A phenylalanine on one of the target's helices lies at the heart of this binding site, with nanobody side chains gathered around its ring. The target is formate dehydrogenase, or possibly one domain of it, from a Gammaproteobacteria bacterium. All structures and outcomes here come from computation, with nothing measured at the bench.

Target sequence: MTRPVKMINQIALNMSANGSHDEVALQVAQHLEKFWTGTMKTRVIKQCSIENTEFSLISRKALHYLEAMQKAKPS

Starting nanobody: QVQLVESGGGLVQAGDSLRLSCAASGRTSSIIAMGWFRQAPGKERERVASIQVSDGITDYADSVKGRFTISRDNAKRTLYLQMNTLKPEDTAVYYCAAANRNLRTYWGQGTQVTVSS

Computed backbone of the complex, before any changes:
């Protein structure tokens, strides 16, 4: 597994004391939405759906929020 | 804790090039990502390009791929956006942004880019 997974897990770990797991997960998702490409976001969302055991619980919640953000976009 | 100052905007003709600069100061060692965003009147701010500090991986909005290049000076705290083959639809205020390891986002004041046809 790849640098994007490691990066998300590290970001979530660094944030873990900053609020509830849901609050942190949303902040992580907002960061990814702002700074990560559509391709990179799609890749990690898909990877989490296939093999989520490499993602921390906060990271998994973040990717669920991120996925919801993609589905909410007008076309 | 981080200050960002953009420069290099201006009025140009379609087909011209511009290079934007963003000087970062303050606690820049904590920055994990940087990017360029733009906002045209009446529209939401959109991501143009981004760079991950740790591995240098870059990416671009579809509308600018092949025309714009984001880069960072390896020894300096300066982010660049090289904009080639500019089009009127690239007209916007361009903002530099940086995120630190605690996911606080810092924004510059913006620099106007105007591309006339």

Residues are numbered sequentially along each chain, with no antibody numbering scheme. Initially, the target's Phe35 touches the binder's Ala33, Phe37, Arg47, Ala97, Ala99 and Thr105. Every variant makes one substitution in the binder's running best and is compared with it.

## Aspartate at 103

Is leucine 103 to aspartate a neutral change for binding?

Result: No, it is predicted to be highly detrimental. In CDR3, Leu103 rests against the target's Ile11, Met15, Gln27, Val28 and His31. With aspartate, no reliable complex emerges, probably because this largely hydrophobic patch cannot compensate for burying a charge.

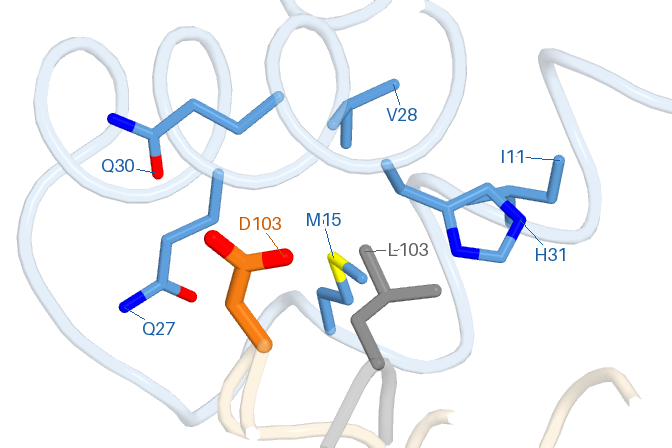
Leucine 103 to aspartate beside the target's Ile11, Met15, Val28 and His31, with the old side chain gray, the new one orange and target residues blue. Dashes in these pictures mark polar contacts in a single prediction; only those that persist from model to model count as bonds in the text.

## Isoleucine at 33

Is alanine 33 to isoleucine a gain or a loss?

Result: Seemingly a large loss. Ala33, in CDR1, touches the target's Phe35, while the variant has no dependable binding position. Isoleucine branches right beside the backbone, which may be awkward so near the ring.

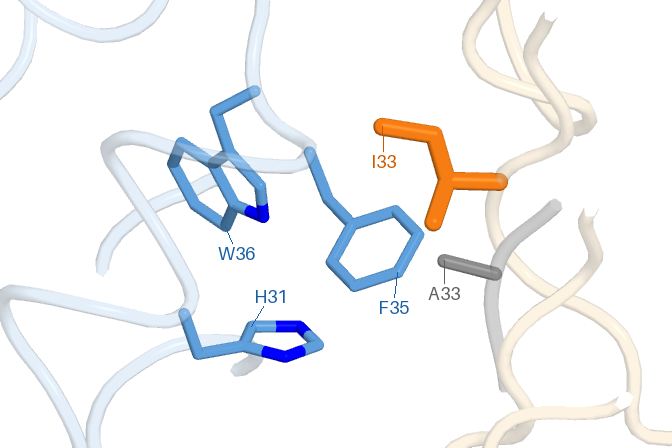
Alanine 33 to isoleucine, with the target's His31, Phe35 and Trp36.

## Isoleucine at 99

Does alanine 99 to isoleucine reduce affinity?

Result: Yes, predicted affinity drops sharply. This CDR3 alanine also meets the target's Phe35, and replacing it leaves the binding arrangement uncertain. There may be room for little more than a methyl group.

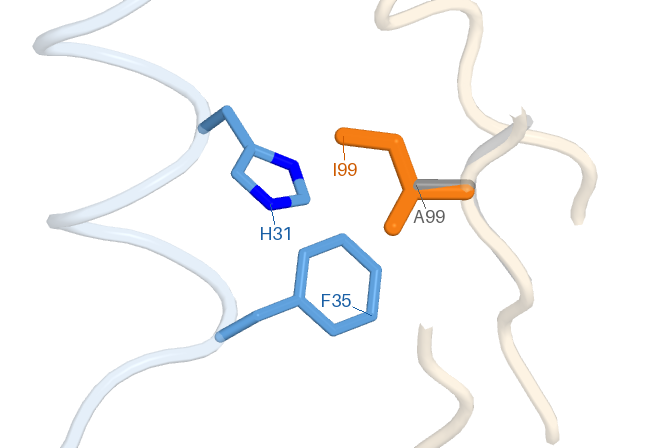
Alanine 99 to isoleucine, overlaid on the earlier design's pose, with the target's His31 and Phe35.

## Phenylalanine at 57

Does isoleucine 57 to phenylalanine improve on the running best?

Result: Yes, it is a predicted improvement. Ile57, in CDR2, has no consistent contact with the target, whereas phenylalanine reaches the target's Arg3 and Met40. A flat ring is a natural partner for both arginine and methionine. Phe57 is carried forward.

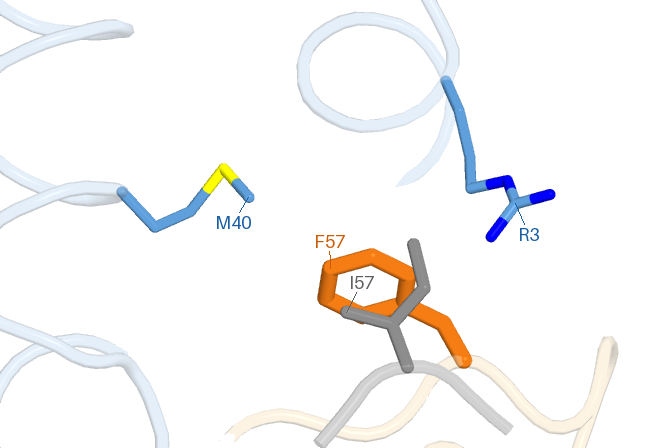
Isoleucine 57 to phenylalanine, with the target's Arg3 and Met40.

## Phenylalanine at 52

Would glutamine 52 to phenylalanine hurt binding?

Result: Yes, it is predicted to hurt. Gln52, in CDR2, lies against the target's Met7. The ring keeps that contact and adds the target's Phe35 and Trp36, so the contacts alone do not explain the decline. Glutamine stays.

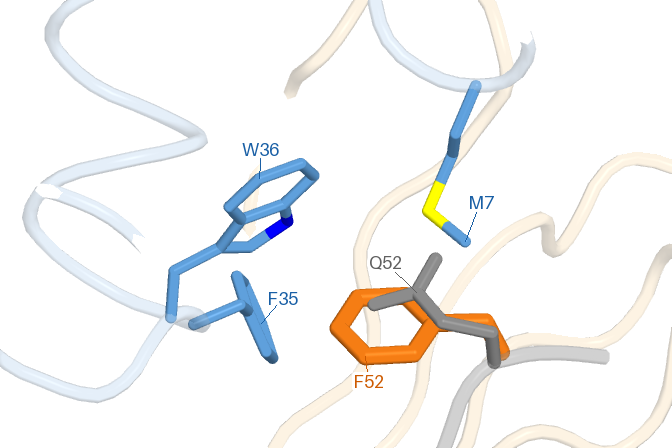
Glutamine 52 to phenylalanine, with the target's Met7, Phe35 and Trp36.

## Glutamate at 33

Is alanine 33 to glutamate neutral for binding?

Result: No, it is predicted to be beneficial. Glutamate preserves alanine's contact with the target's Phe35, and also touches and hydrogen-bonds to the target's His31. Elsewhere, the binder's Trp107 picks up the target's Lys34. Unlike isoleucine, glutamate has a slim stem, which may let it pass the ring and deliver a polar tip. Glu33 joins the running best.

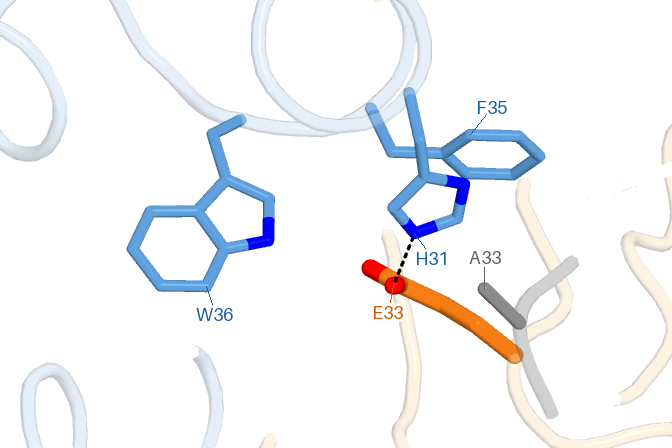
Alanine 33 to glutamate, with the target's His31, Phe35 and Trp36.

## Valine at 59

Does aspartate 59 to valine count as a gain or a loss?

Result: A large loss, by prediction. Asp59, in CDR2, hydrogen-bonds to Thr37 in a target loop and touches the target's Met40. Valine's side chain cannot make that bond, a plausible reason why no convincing complex forms.

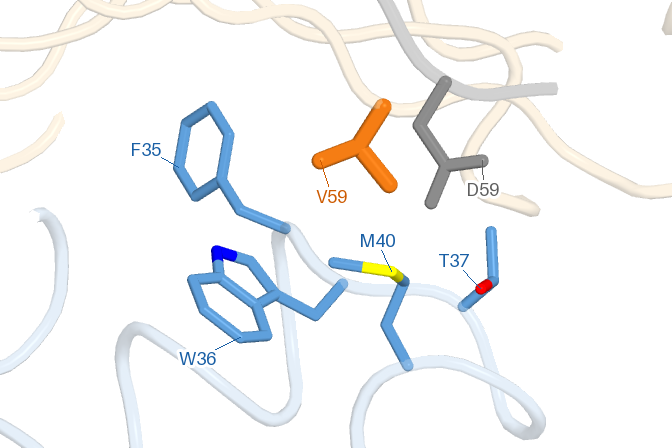
Aspartate 59 to valine, with the target's Trp36, Thr37 and Met40.

## Aspartate at 33

Does glutamate 33 to aspartate lower affinity?

Result: Yes, modelled affinity decreases. Aspartate retains the hydrogen bond to the target's His31 and the contact with its Phe35. However, the binder's Phe57 loses the target's Met7, and the binder's Asp59 loses the target's Met40. Perhaps the shorter side chain shifts the nanobody to keep its bond.

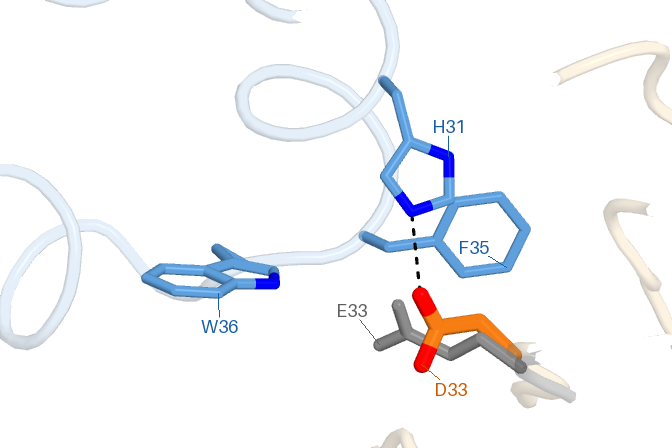
Glutamate 33 to aspartate, with the target's His31, Phe35 and Trp36.

## Threonine at 35

Is glycine 35 to threonine an improvement over the running best?

Result: No, it is a predicted step backward. The binder's Gly35, in CDR1, only grazes the target's Phe35. Threonine makes fuller contact, but the binder's Glu33 stops packing against the target's His31 and Phe35, and the binder's Arg47 leaves the target's Thr37. The added bulk seems to displace useful neighbors.

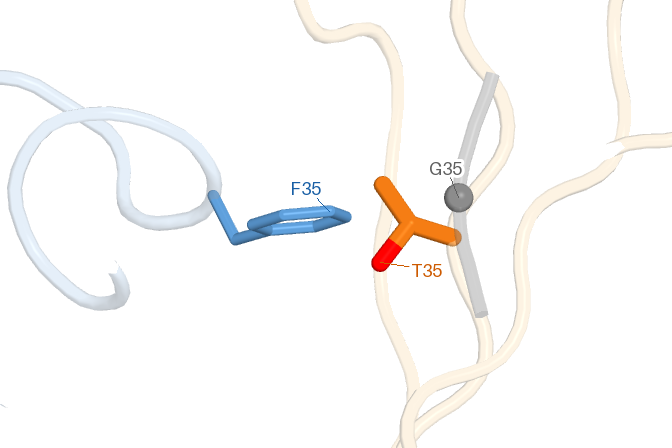
Glycine 35 to threonine, with the target's Phe35.

## Tyrosine at 103

Would leucine 103 to tyrosine harm binding?

Result: Yes, severely, according to the prediction. Leucine's fit among the target's Ile11, Met15 and Val28 gives way to an unreliable complex. Tyrosine may be too long and rigid to settle in or beside this patch.

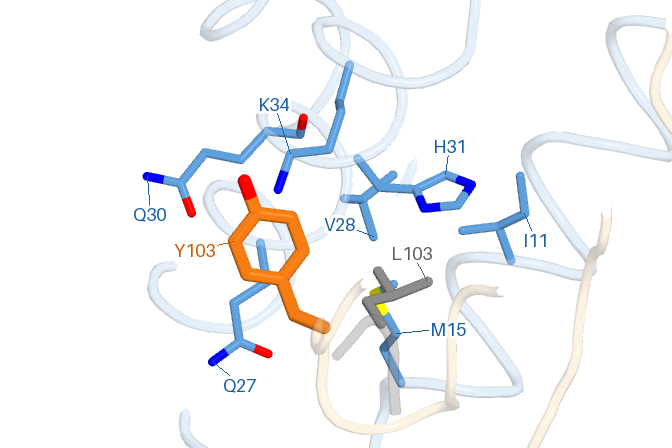
Leucine 103 to tyrosine, with the target's Ile11, Met15, Val28, His31 and nearby residues.

## Histidine at 103

Is leucine 103 to histidine a neutral change?

Result: Yes, it is predicted to be about neutral. Histidine gives up leucine's hydrophobic partners, keeps the target's Gln27 and hydrogen-bonds to the target's Gln30. The binder's Ile32 gains contact with the target's Asn14 and His31, and the backbone of the binder's Arg101 bonds to the target's Asn18, while the binder's Trp107 loses its contact. These trades appear to cancel, and leucine stays.

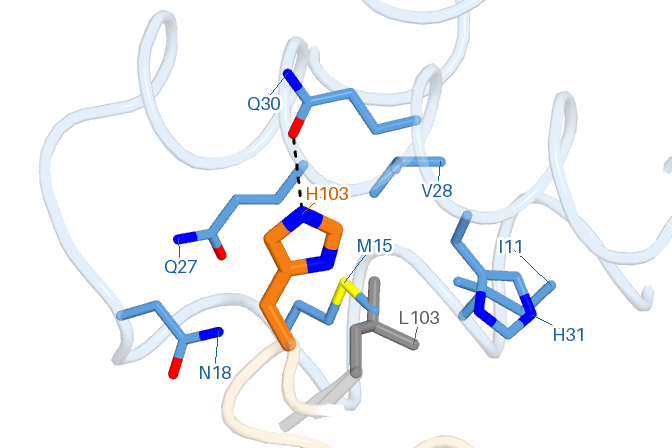
Leucine 103 to histidine, with the target's Ile11, Met15, Gln27, Gln30 and nearby residues.

## Position 52 again

With Glu33 in the binder, is glutamine 52 to phenylalanine a gain or a loss?

Result: Seemingly a large gain. Glutamine touches the target's Met7, and the ring now covers both Met7 and Ile11, a good hydrophobic match. The backbone of the binder's Asp55 also gains a hydrogen bond to the target's Arg3.

Only position 33 differs from the earlier attempt, in which the ring meets the target's Phe35 and Trp36. Glu33 may therefore steer it toward a better seat. Phe52 is carried forward.

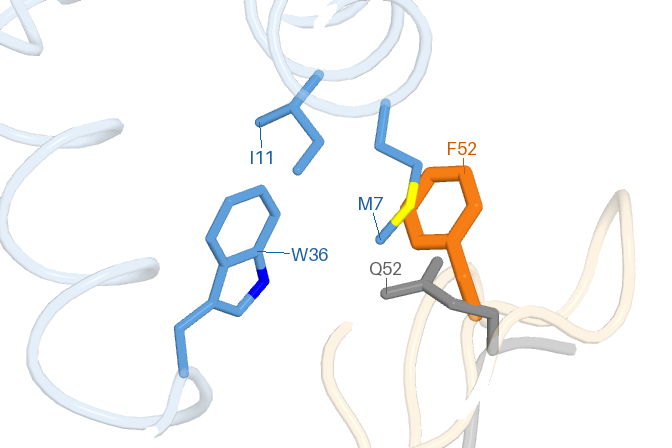
Glutamine 52 to phenylalanine, with the target's Met7, Ile11 and Trp36.

## Tyrosine at 57

Does phenylalanine 57 to tyrosine reduce affinity?

Result: No, computed affinity holds roughly steady. Both rings contact the target's Arg3, Met7 and Met40. Tyrosine adds the target's Pro4, and the binder's Asp59 bonds to the backbone of the target's Thr37, without clear benefit. The ring seems to be what counts, and phenylalanine remains.

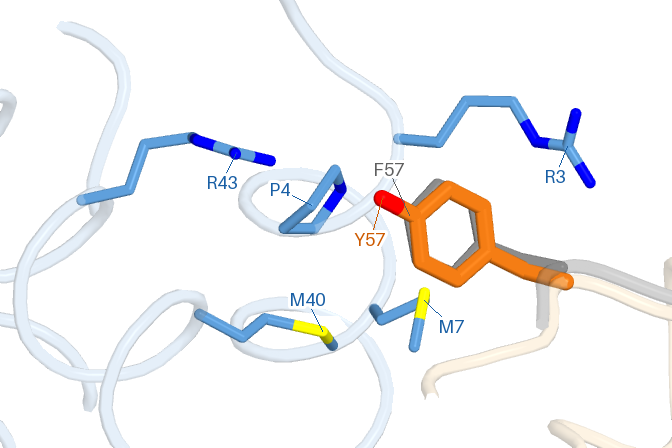
Phenylalanine 57 to tyrosine, with the target's Arg3, Pro4, Met7, Met40 and Arg43.

## Asparagine at 52

Does phenylalanine 52 to asparagine improve on the running best?

Result: No, it is predicted to be a long step backward. Asparagine keeps the target's Met7 but loses its Ile11, and the backbone bond from the binder's Asp55 to the target's Arg3 disappears. A short polar group probably covers this hydrophobic surface poorly.

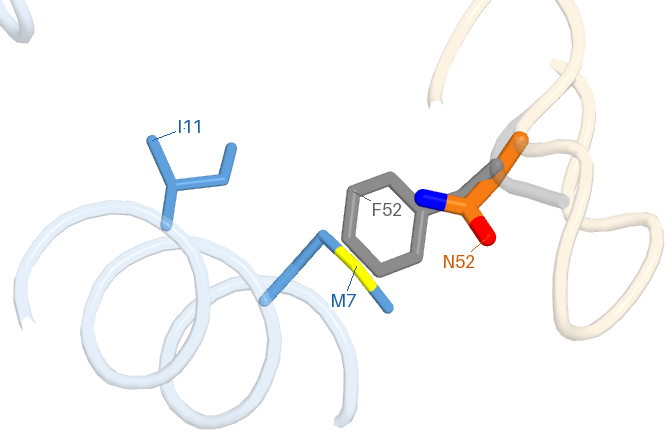
Phenylalanine 52 to asparagine, with the target's Met7 and Ile11.

## Glutamine at 55

Would aspartate 55 to glutamine hurt binding?

Result: Yes, it is expected to. Asp55, in CDR2, holds the target's Arg3 through a backbone hydrogen bond and a salt bridge. Uncharged glutamine keeps only the former. A new bond from the binder's Asp59 to the backbone of the target's Thr37 apparently cannot make up for the lost charge pair.

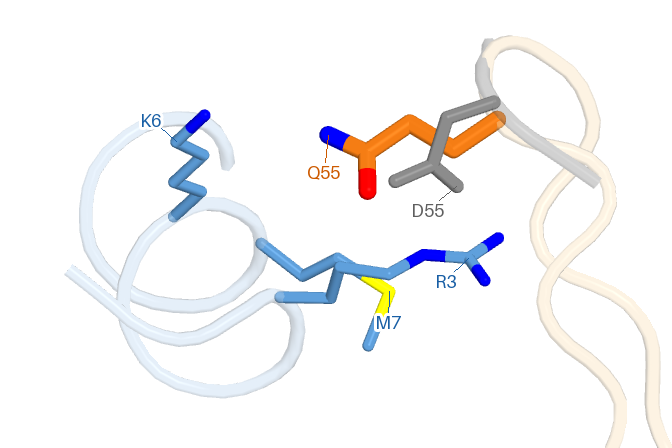
Aspartate 55 to glutamine, with the target's Arg3, Lys6 and Met7.

## Arginine at 50

Is serine 50 to arginine neutral for binding?

Result: Yes, essentially neutral in the prediction. Ser50, in CDR2, by now only brushes the target's Phe35, while arginine leans on the target's Trp36. The extra bulk seems tolerated but unrewarded, so serine stays.

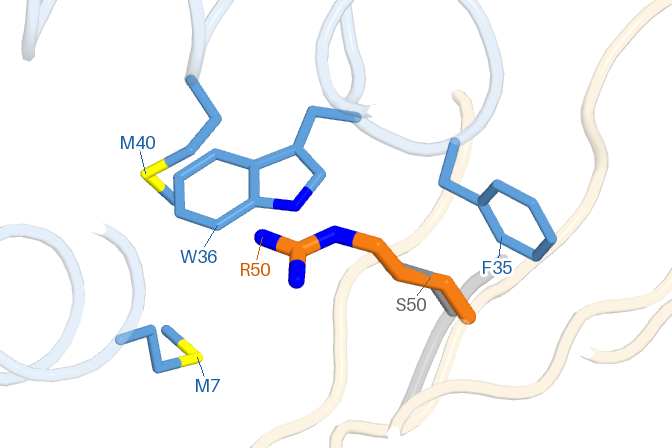
Serine 50 to arginine, with the target's Met7, Phe35, Trp36 and Met40.

## Isoleucine at 57

Is reverting phenylalanine 57 to isoleucine a gain or a loss?

Result: A large predicted loss. Isoleucine touches the target's Arg3 and Met7 but misses its Met40. The binder's Asp55 loses both links to the target's Arg3, and the binder's Ala97 parts from the target's Phe35. The ring may help position these other contacts.

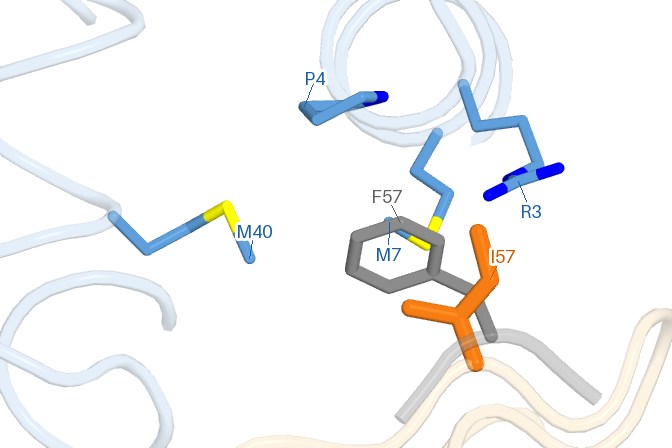
Phenylalanine 57 to isoleucine, with the target's Arg3, Pro4, Met7 and Met40.

## What this target wants

The best design combines alanine 33 to glutamate, glutamine 52 to phenylalanine and isoleucine 57 to phenylalanine. It has a confidently modelled interface and is predicted to bind far better than the starting nanobody.

Final sequence: QVQLVESGGGLVQAGDSLRLSCAASGRTSSIIEMGWFRQAPGKERERVASIFVSDGFTDYADSVKGRFTISRDNAKRTLYLQMNTLKPEDTAVYYCAAANRNLRTYWGQGTQVTVSS

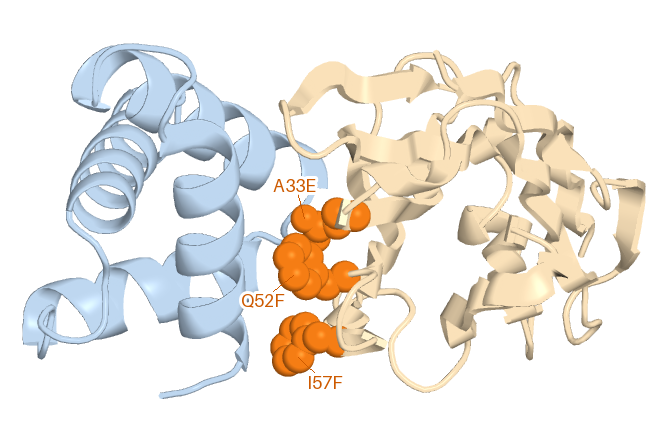
The final complex, with the target pale blue, the binder pale orange and side chains that differ from the start as orange spheres.

The predictions favor leaving room for the target's Phe35, with glycine at binder position 35 and alanine at 99. Nearby, they prefer glutamate at 33 to reach the target's His31. Leucine at 103 suits the target's Ile11, Met15 and Val28, although histidine does about as well through different contacts.

In CDR2, they favor phenylalanine or tyrosine at 57 against the target's Arg3, Met7 and Met40, and phenylalanine at 52 against its Met7 and Ile11, provided the binder has Glu33. Aspartates at 55 and 59 supply partners for the target's Arg3 and Thr37.

They argue against branched side chains at binder positions 33, 35 and 99, aspartate or tyrosine at 103, and giving up the CDR2 rings or those two aspartates.